Researcher: The surface this nanobody covers is a patch of strands and loops where hydrophobic side chains lie beside charged ones. It belongs to large ribosomal subunit protein uL24 from Actinomycetes.

The target sequence is: MKIRKGDEVIVIAGKDKGATGKVLRVIPREERVVVEGVNLITKNIKADQQRAGKESGRVTVEAPLHVSNVAIVEDGKPARVGYRTNDDGTKVRISRRSGKEI

The starting nanobody is: QVQLVESGGGLVQPGGSLRLSCAASGRTSFIGFMNWVRQPPGKGLEWVSGINYFGDVKTYADSVEGRFTIIRDNDKKMVYLQMTSLKTEDTAVYYCAKGGPGRYRHLLEYEGQGTQVTVSS

A model of the two together, with the target as the first chain:
């Protein structure tokens, strides 16, 4: 998938447009990613759902978002992902903005 | 490493106007939301305004909406705050701050000395 865990990304469409963060995990089957601090939702936790504590409470978690809504951050600017085939036949991810390997 | 330098403050009469500037330099990441915050005399920091990278999402505290305009220039790595209809309660040290993702992050990163705005007769 063009977006990988650990990438710095910026949201380019939707309600969180302009938000940035590191990709925490990817969900290839859904073409979705989870980005730190982005697409936050609040859940109520019952005590029996949280084994470590007896307290119910509200927690905030990052919900997945579709990869079409994000771009890679390269040198402080948004960049689309492309691919280049090296002379030895391997493919590498590149920035379509600069042509440099990501 | 973030390096933000504020300027443009000064002494102005009520009803006056002032334009603050914030320059980002060095290895400063300028991709995220940029914000203005202020510290009135004897008080804590107060968020004033924010703007996303694309410039199409601008937000303002209720106390300044309609009077202040936030602007950014990504090529020059500059953020501005155009202030009009200034009031004595706008007196504060103003800081430019890099924000976290969206409004869901409460940590604002500011490194500058700020710029003093004084609104007084």
């Amino acid at each position: 998938m063009k977006i990988r865990k650990g990438d710095e990304v910026i949201v380019i469409a939707g309600k969180d447009k302009g938000a940035t963060g590191k990709v925490l995990r990817v969900i290839p089957r859904e073409e979705r990613v989870v980005v730190e601090g982005v697409n936050l939702i609040t859940k109520n936790i019952k005590a029996d759902q949280q084994r470590a504590g007896k307290e119910s409470g509200r927690v905030t978690v990052e919900a997945p978002l579709h990869v079409s809504n994000v771009a890679i951050v390269e040198d402080g600017k948004p960049a689309r992902v492309g691919y280049r085939t090296n002379d030895d036949g391997t493919k590498v991810r590149i920035s379509r903005r600069s042509g440099k390997e990501i | 490493q973030v390096q933000l330098v504020e300027s443009g403050g000064g002494l102005v009469q009520p009803g006056g106007s002032l334009r603050l500037s914030c320059a980002a330099s060095g290895r400063t990441s300028f991709i995220g939301f940029m914000n203005w915050v202020r510290q009135p005399p004897g008080k804590g920091l107060e968020w004033v305004s924010g703007i996303n990278y694309f410039g199409d999402v601008k937000t303002y505290a209720d106390s300044v909406e309609g009077r202040f305009t936030i602007i950014r220039d990504n090529d020059k790595k500059m953020v501005y705050l155009q202030m009009t209809s200034l009031k004595t309660e706008d007196t504060a040290v103003y800081y430019c701050a890099k924000g976290g993702p969206g409004r869901y992050r409460h940590l604002l990163e500011y490194e500058g000395q700020g710029t003093q705005v004084t609104v007084s007769s």

How does the binder sit on that patch?

Modeller: Every structure and every effect on binding here is a computed prediction, not a measurement. Numbering runs sequentially along each chain, with no antibody scheme. In the binder's CDR1 loop, I31 lies against target I10, T20, V73, G76, K77 and P78, and F33 covers target G18. In CDR2, Y53 meets target I10 and P78, while F54 rests on target I10, I12, K17 and G18. Binder N52 hydrogen-bonds to the backbone of target K17, and binder D56 forms a salt bridge with its side chain.

Researcher: What does the first step, F54W/P101H/Y104G, do?

Modeller: It ranks better and becomes the baseline, the design that later swaps build on. W54 stays on target I10, I12 and K17 but leaves G18. In CDR3, P101 only grazes target T20, whereas H101 hydrogen-bonds to the backbone of target G37. Y104G gives up a faint touch on that glycine. Elsewhere, binder F33 spreads onto target K17 and A19, and binder L107 reaches target G37, while binder Y53 and D56 lose packing on target I10 and K17, respectively. No single swap can take the credit.

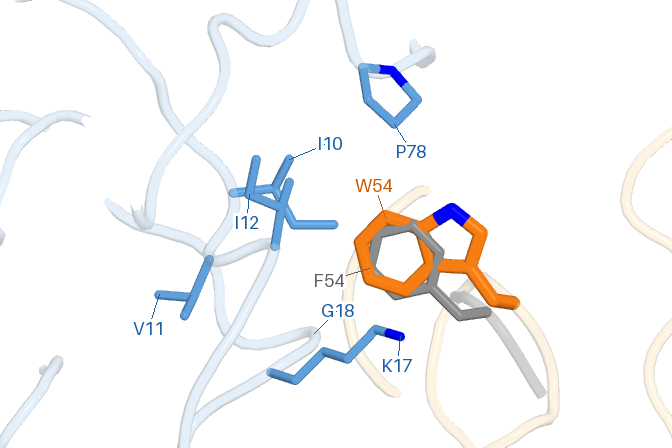
F54W beside target I10, I12, K17 and G18, with the old side chain gray, the new one orange and target residues blue. The close-ups each come from a single predicted structure, whose polar contacts are dashed; a bond that most other predictions lack is treated as absent in the text.

Researcher: What about S29D/G32S/Y53L?

Modeller: It is far less likely to bind, by the model. In the baseline, S29 has no steady partner, G32 brushes target G18 and T20, and Y53 leans on target P78. The variant cannot be placed reliably, so its contacts are unknown. Crowding at binder position 32 and loss of the tyrosine ring are both possible causes.

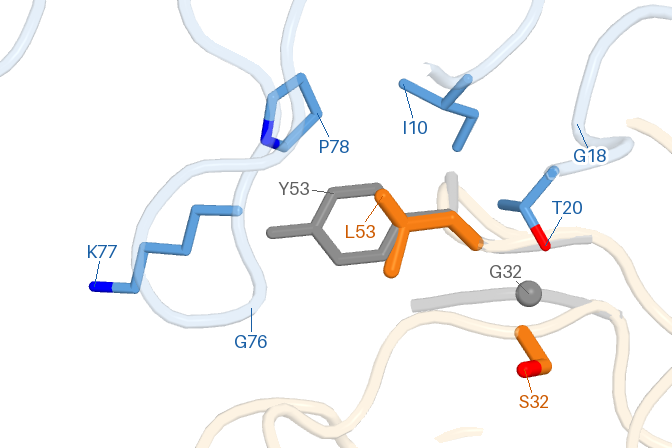
Y53L and G32S laid onto the earlier pose, near target G18, T20 and P78.

Researcher: How does W54V fare?

Modeller: It ranks far worse. Tryptophan spans target I10, I12 and K17, and with valine no convincing pose emerges. A short, branched side chain probably cannot bridge both isoleucines and the lysine's hydrocarbon stem.

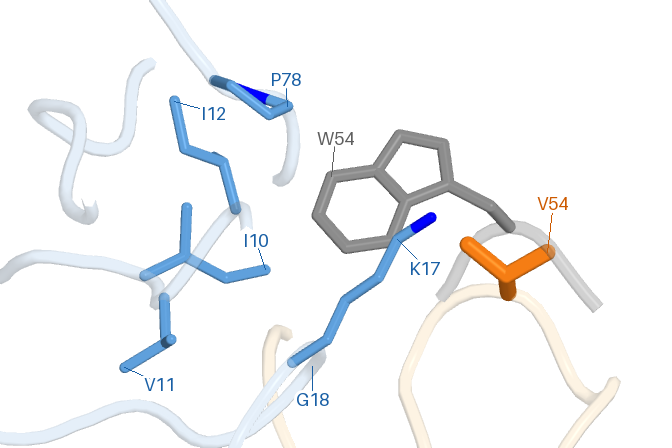
W54V with target I10, I12 and K17.

Researcher: And I31V/F33W/W54F together?

Modeller: That step is predicted to be severely damaging, and it leaves the binding geometry uncertain. Valine shortens the side chain lying against target I10, V73 and P78, tryptophan enlarges the ring over target K17, G18 and A19, and F54 restores the starting residue. Three packing positions change at once, so the blame cannot be divided.

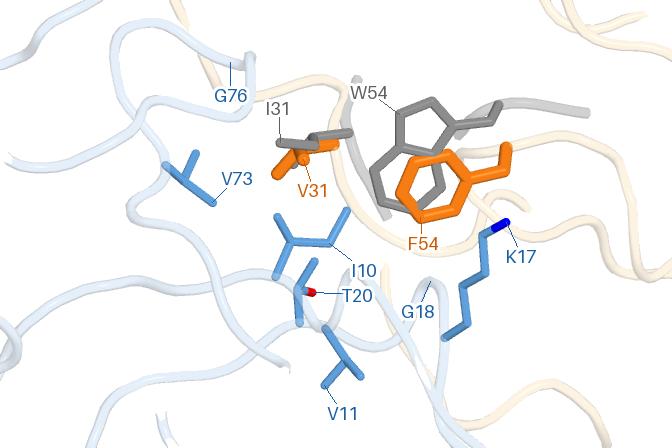
I31V and W54F among target I10, K17, V73 and G76.

Researcher: What happens with I31K?

Modeller: The variant is predicted to bind much more weakly. I31 occupies a largely nonpolar spot formed by target I10, V73, G76, K77 and P78, and the lysine version has no dependable pose. A positive charge would plausibly be costly to bury there, especially beside target K77.

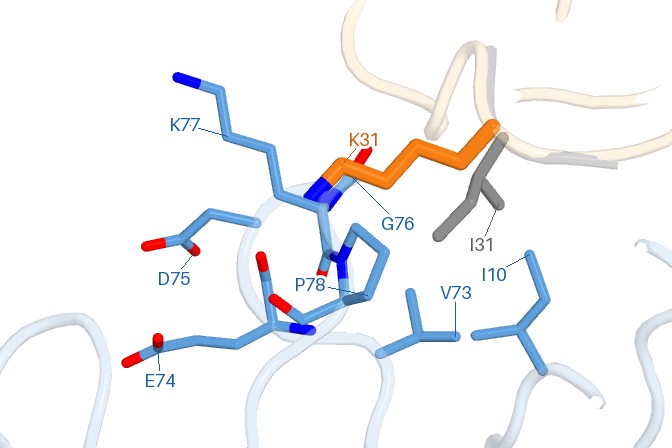
I31K laid onto the earlier pose, near target I10, V73, K77 and P78.

Researcher: Where does W54D land?

Modeller: It is computed to be strongly unfavorable. The broad ring over target I10, I12 and K17 becomes a small acid, and the model cannot settle on a complex. Aspartate could in principle pair with that lysine, but it offers the isoleucines little nonpolar surface.

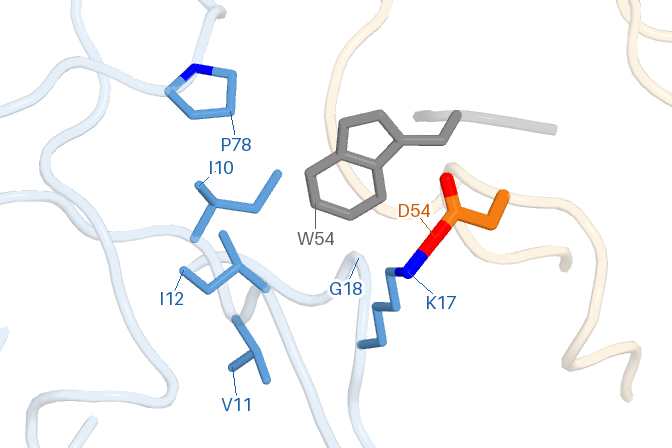
W54D facing target I10, I12 and K17.

Researcher: What is the effect of N52S?

Modeller: It ranks far worse. In this baseline N52 only skims target K17 and G18, and serine makes no lasting target contact. That small difference doesn't explain so large a drop. Asparagine may help shape CDR2, but that is an inference.

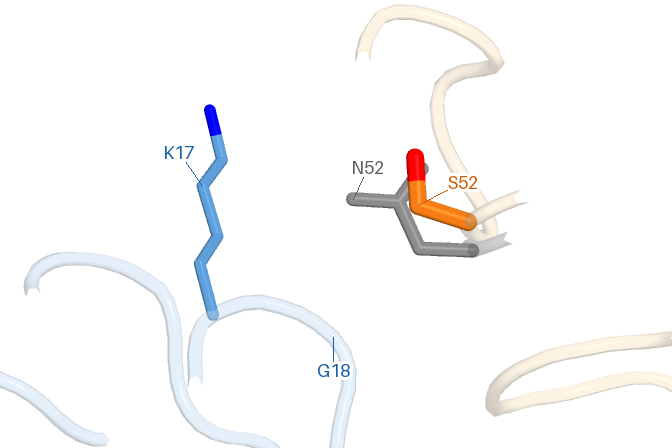
N52S next to target K17 and G18.

Researcher: How does I31V/W54F/D56S compare?

Modeller: By the model, it is much less likely to bind, and no trustworthy pose results. The swaps shrink two side chains that share target I10 and remove the acid paired with target K17. I31V and W54F also appear together in an earlier losing step, but neither is isolated, so the salt bridge's own worth stays unknown too.

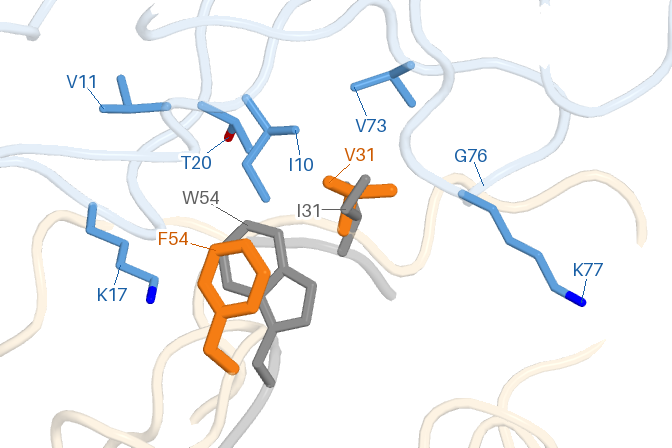
I31V and W54F with target I10, K17, V73 and K77.

Researcher: What does G32A do?

Modeller: It ranks worse, though by less than the other losses so far. Glycine lightly touches target G18 and T20, and alanine keeps only the touch on T20. There may be little room for a methyl group, or the loop may favor a backbone shape that glycine adopts more easily.

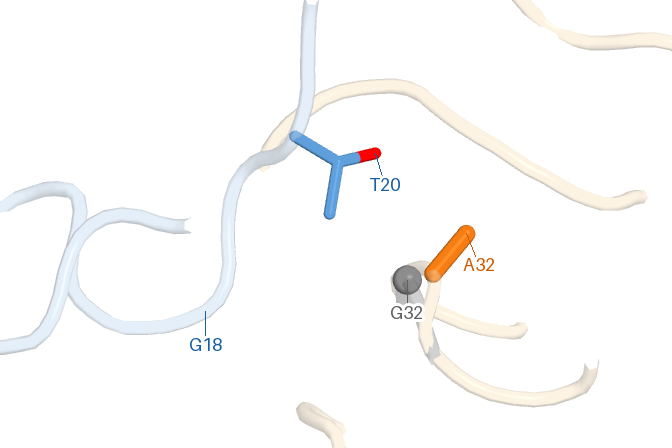
G32A beside target G18 and T20.

Researcher: And Y53L on its own?

Modeller: It is predicted to be highly damaging. Tyrosine rests against target P78, whereas the leucine variant has no clear placement. Aromatic rings stack well on proline, which leucine may be unable to mimic. This swap alone could account for the result of S29D/G32S/Y53L, though that doesn't clear the other two.

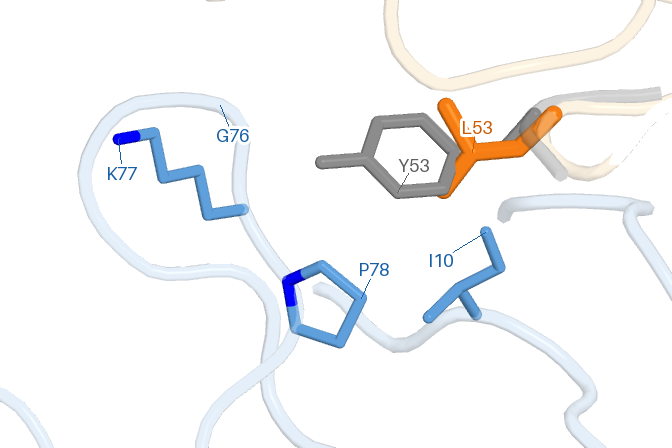
Y53L near target I10, K77 and P78.

Researcher: What comes of F33A?

Modeller: The design is predicted to bind far more weakly. Phenylalanine lies across target K17, G18 and A19, and with alanine the pose becomes uncertain. Small target residues such as glycine leave the backbone open to a flat ring, and a methyl group probably covers too little of it.

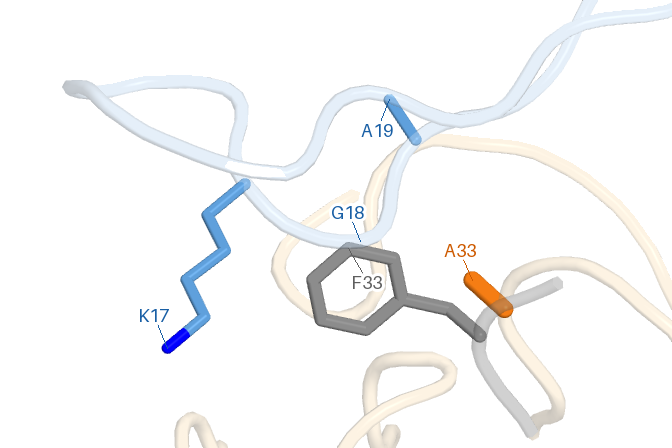
F33A with target K17, G18 and A19.

Researcher: And F33Q at the same position?

Modeller: That also ranks far worse. Glutamine holds no steady contact where the ring covers target K17, G18 and A19. Binder H101 picks up target A19, while binder L107 loses target G37. Taken with alanine, this suggests that a polar chain of comparable reach cannot replace the nonpolar face.

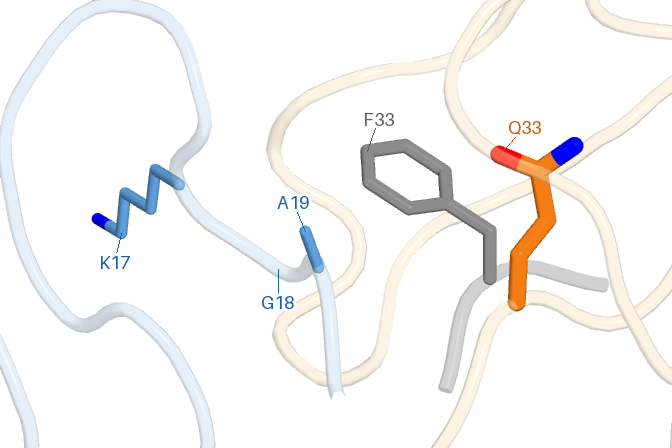
F33Q with target K17, G18 and A19.

Researcher: How is W54L judged?

Modeller: It is computed to be very unfavorable. Tryptophan's contacts with target I10, I12 and K17 give way to no reliable arrangement. Leucine and valine are both hydrophobic, so that property alone seems insufficient. The position appears to prefer an aromatic ring, as in the starting phenylalanine or the present tryptophan.

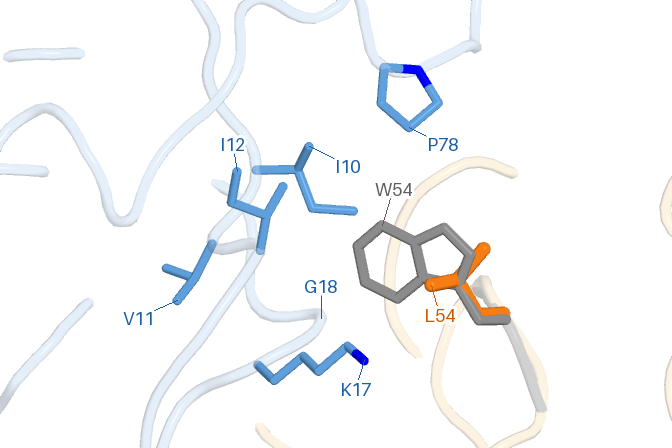
W54L laid onto the earlier pose, by target I10, I12 and K17.

Researcher: What about I31Y/D56E/H106V?

Modeller: The combination is far less likely to bind, by the model, and its contacts cannot be read. Tyrosine may be too bulky for the spot by target V73 and P78. Glutamate keeps the charge that pairs with target K17 but lengthens its reach, and valine replaces a histidine that just grazes target L40. Any of them could contribute.

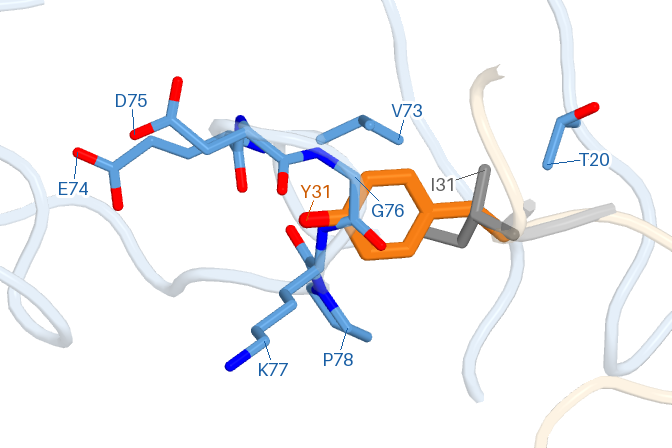
I31Y laid onto the earlier pose, near target V73, G76, K77 and P78.

Researcher: Then N52Q/Y53N/H101F?

Modeller: This step is predicted to be heavily damaging, with no credible pose. It lengthens the amide near target K17 and G18, takes the ring off target P78, and removes the side chain able to hydrogen-bond to target G37. Single swaps at binder positions 52 and 53 already rank far worse, so H101F cannot be judged from this.

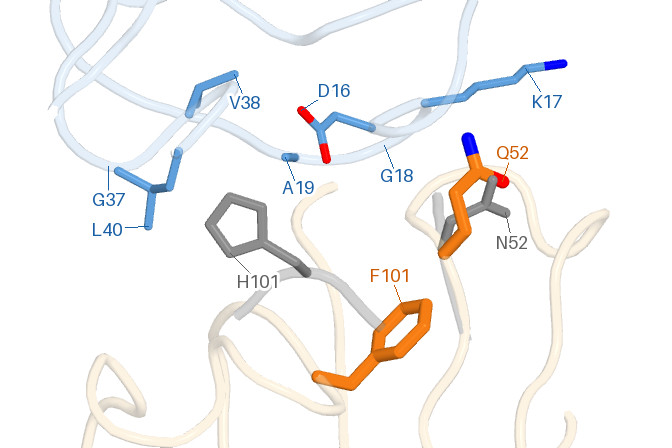
H101F and N52Q laid onto the earlier pose, near target K17, G18 and G37.

Researcher: What does H101N give?

Modeller: It is predicted to bind more tightly and becomes the new baseline. The hydrogen bond to target G37 goes, and N101 merely brushes target D16. The new contacts come from binder R103, which forms a salt bridge with target D16 and a hydrogen bond to the backbone of target K15, despite approaching that lysine's like charge. The smaller residue may let CDR3 settle so that the arginine can reach.

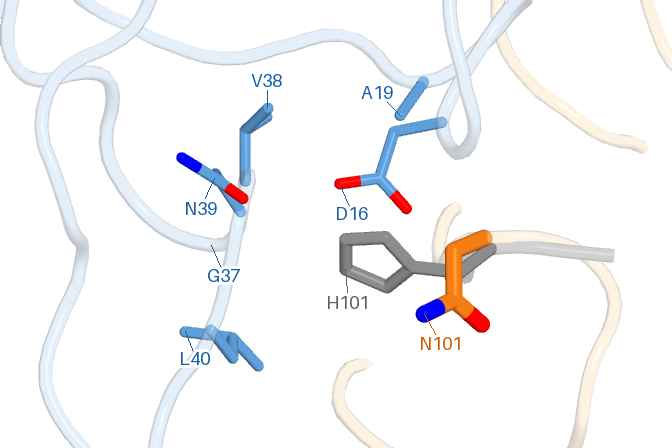
H101N among target D16, A19, G37 and L40.

Researcher: From there, how does I31F/G32P/L107F do?

Modeller: It ranks far worse and cannot be positioned with confidence. Rings replace the isoleucine against target I10 and V73 and the leucine against target G37. Proline stiffens the backbone near target G18 and T20, where even alanine ranks worse. Crowding or a distorted CDR1 is plausible, but the effects cannot be separated.

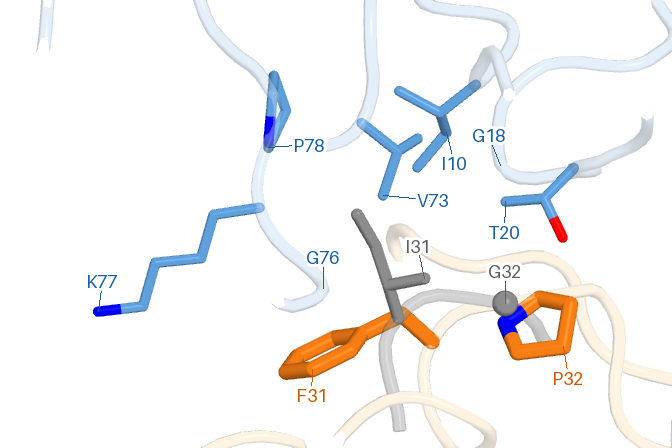
I31F and G32P near target I10, G18, T20 and V73.

Researcher: And F33A on this baseline?

Modeller: Again it is computed to be strongly unfavorable. The ring over target K17, G18 and A19 is gone, and no firm pose remains. The added contacts of binder R103 apparently cannot make up for it.

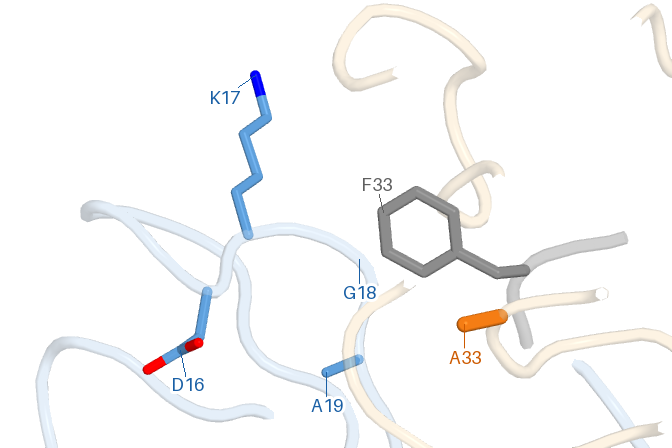
F33A beside target D16, K17, G18 and A19.

Researcher: Which design comes out best overall?

Modeller: The one carrying F54W/P101N/Y104G relative to the start. It ranks better than the starting nanobody, and its predicted interface is moderately confident. Whether it really binds is unknown.

Its sequence is: QVQLVESGGGLVQPGGSLRLSCAASGRTSFIGFMNWVRQPPGKGLEWVSGINYWGDVKTYADSVEGRFTIIRDNDKKMVYLQMTSLKTEDTAVYYCAKGGNGRGRHLLEYEGQGTQVTVSS

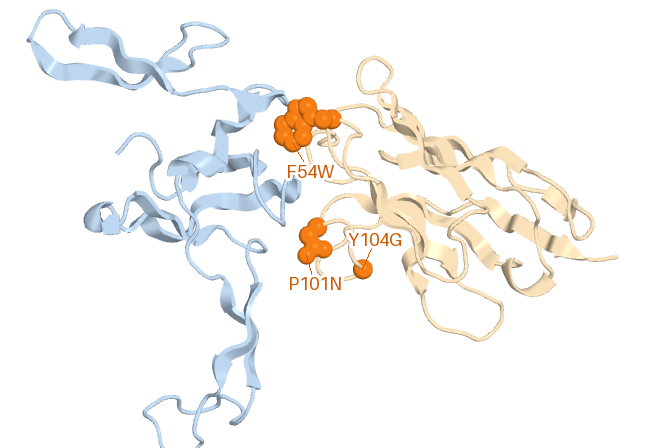
The whole final complex, with the target pale blue, the binder pale orange and side chains that differ from the start as orange spheres.

Researcher: So what does this target want from a binder?

Modeller: The predictions favor a closely fitted nonpolar core from CDR1 and CDR2. That means isoleucine at binder position 31 against target I10, V73 and G76 through P78, plus three aromatic rings: F33 over target K17 through A19, Y53 on target P78, and W54 across target I10, I12 and K17. They also favor keeping binder G32 and N52, light as their contacts are.

Around that core, the preferred design pairs binder D56 with target K17 and binder R103 with target D16, with asparagine favored over histidine at binder position 101. Binder H106 and L107 rest on target L40 and G37, respectively, although no single swap tests those contacts or the salt bridges. The predictions argue against a positive charge at binder position 31, added bulk at 32, serine at 52, and trading the rings at 33, 53 or 54 for smaller aliphatic or polar side chains.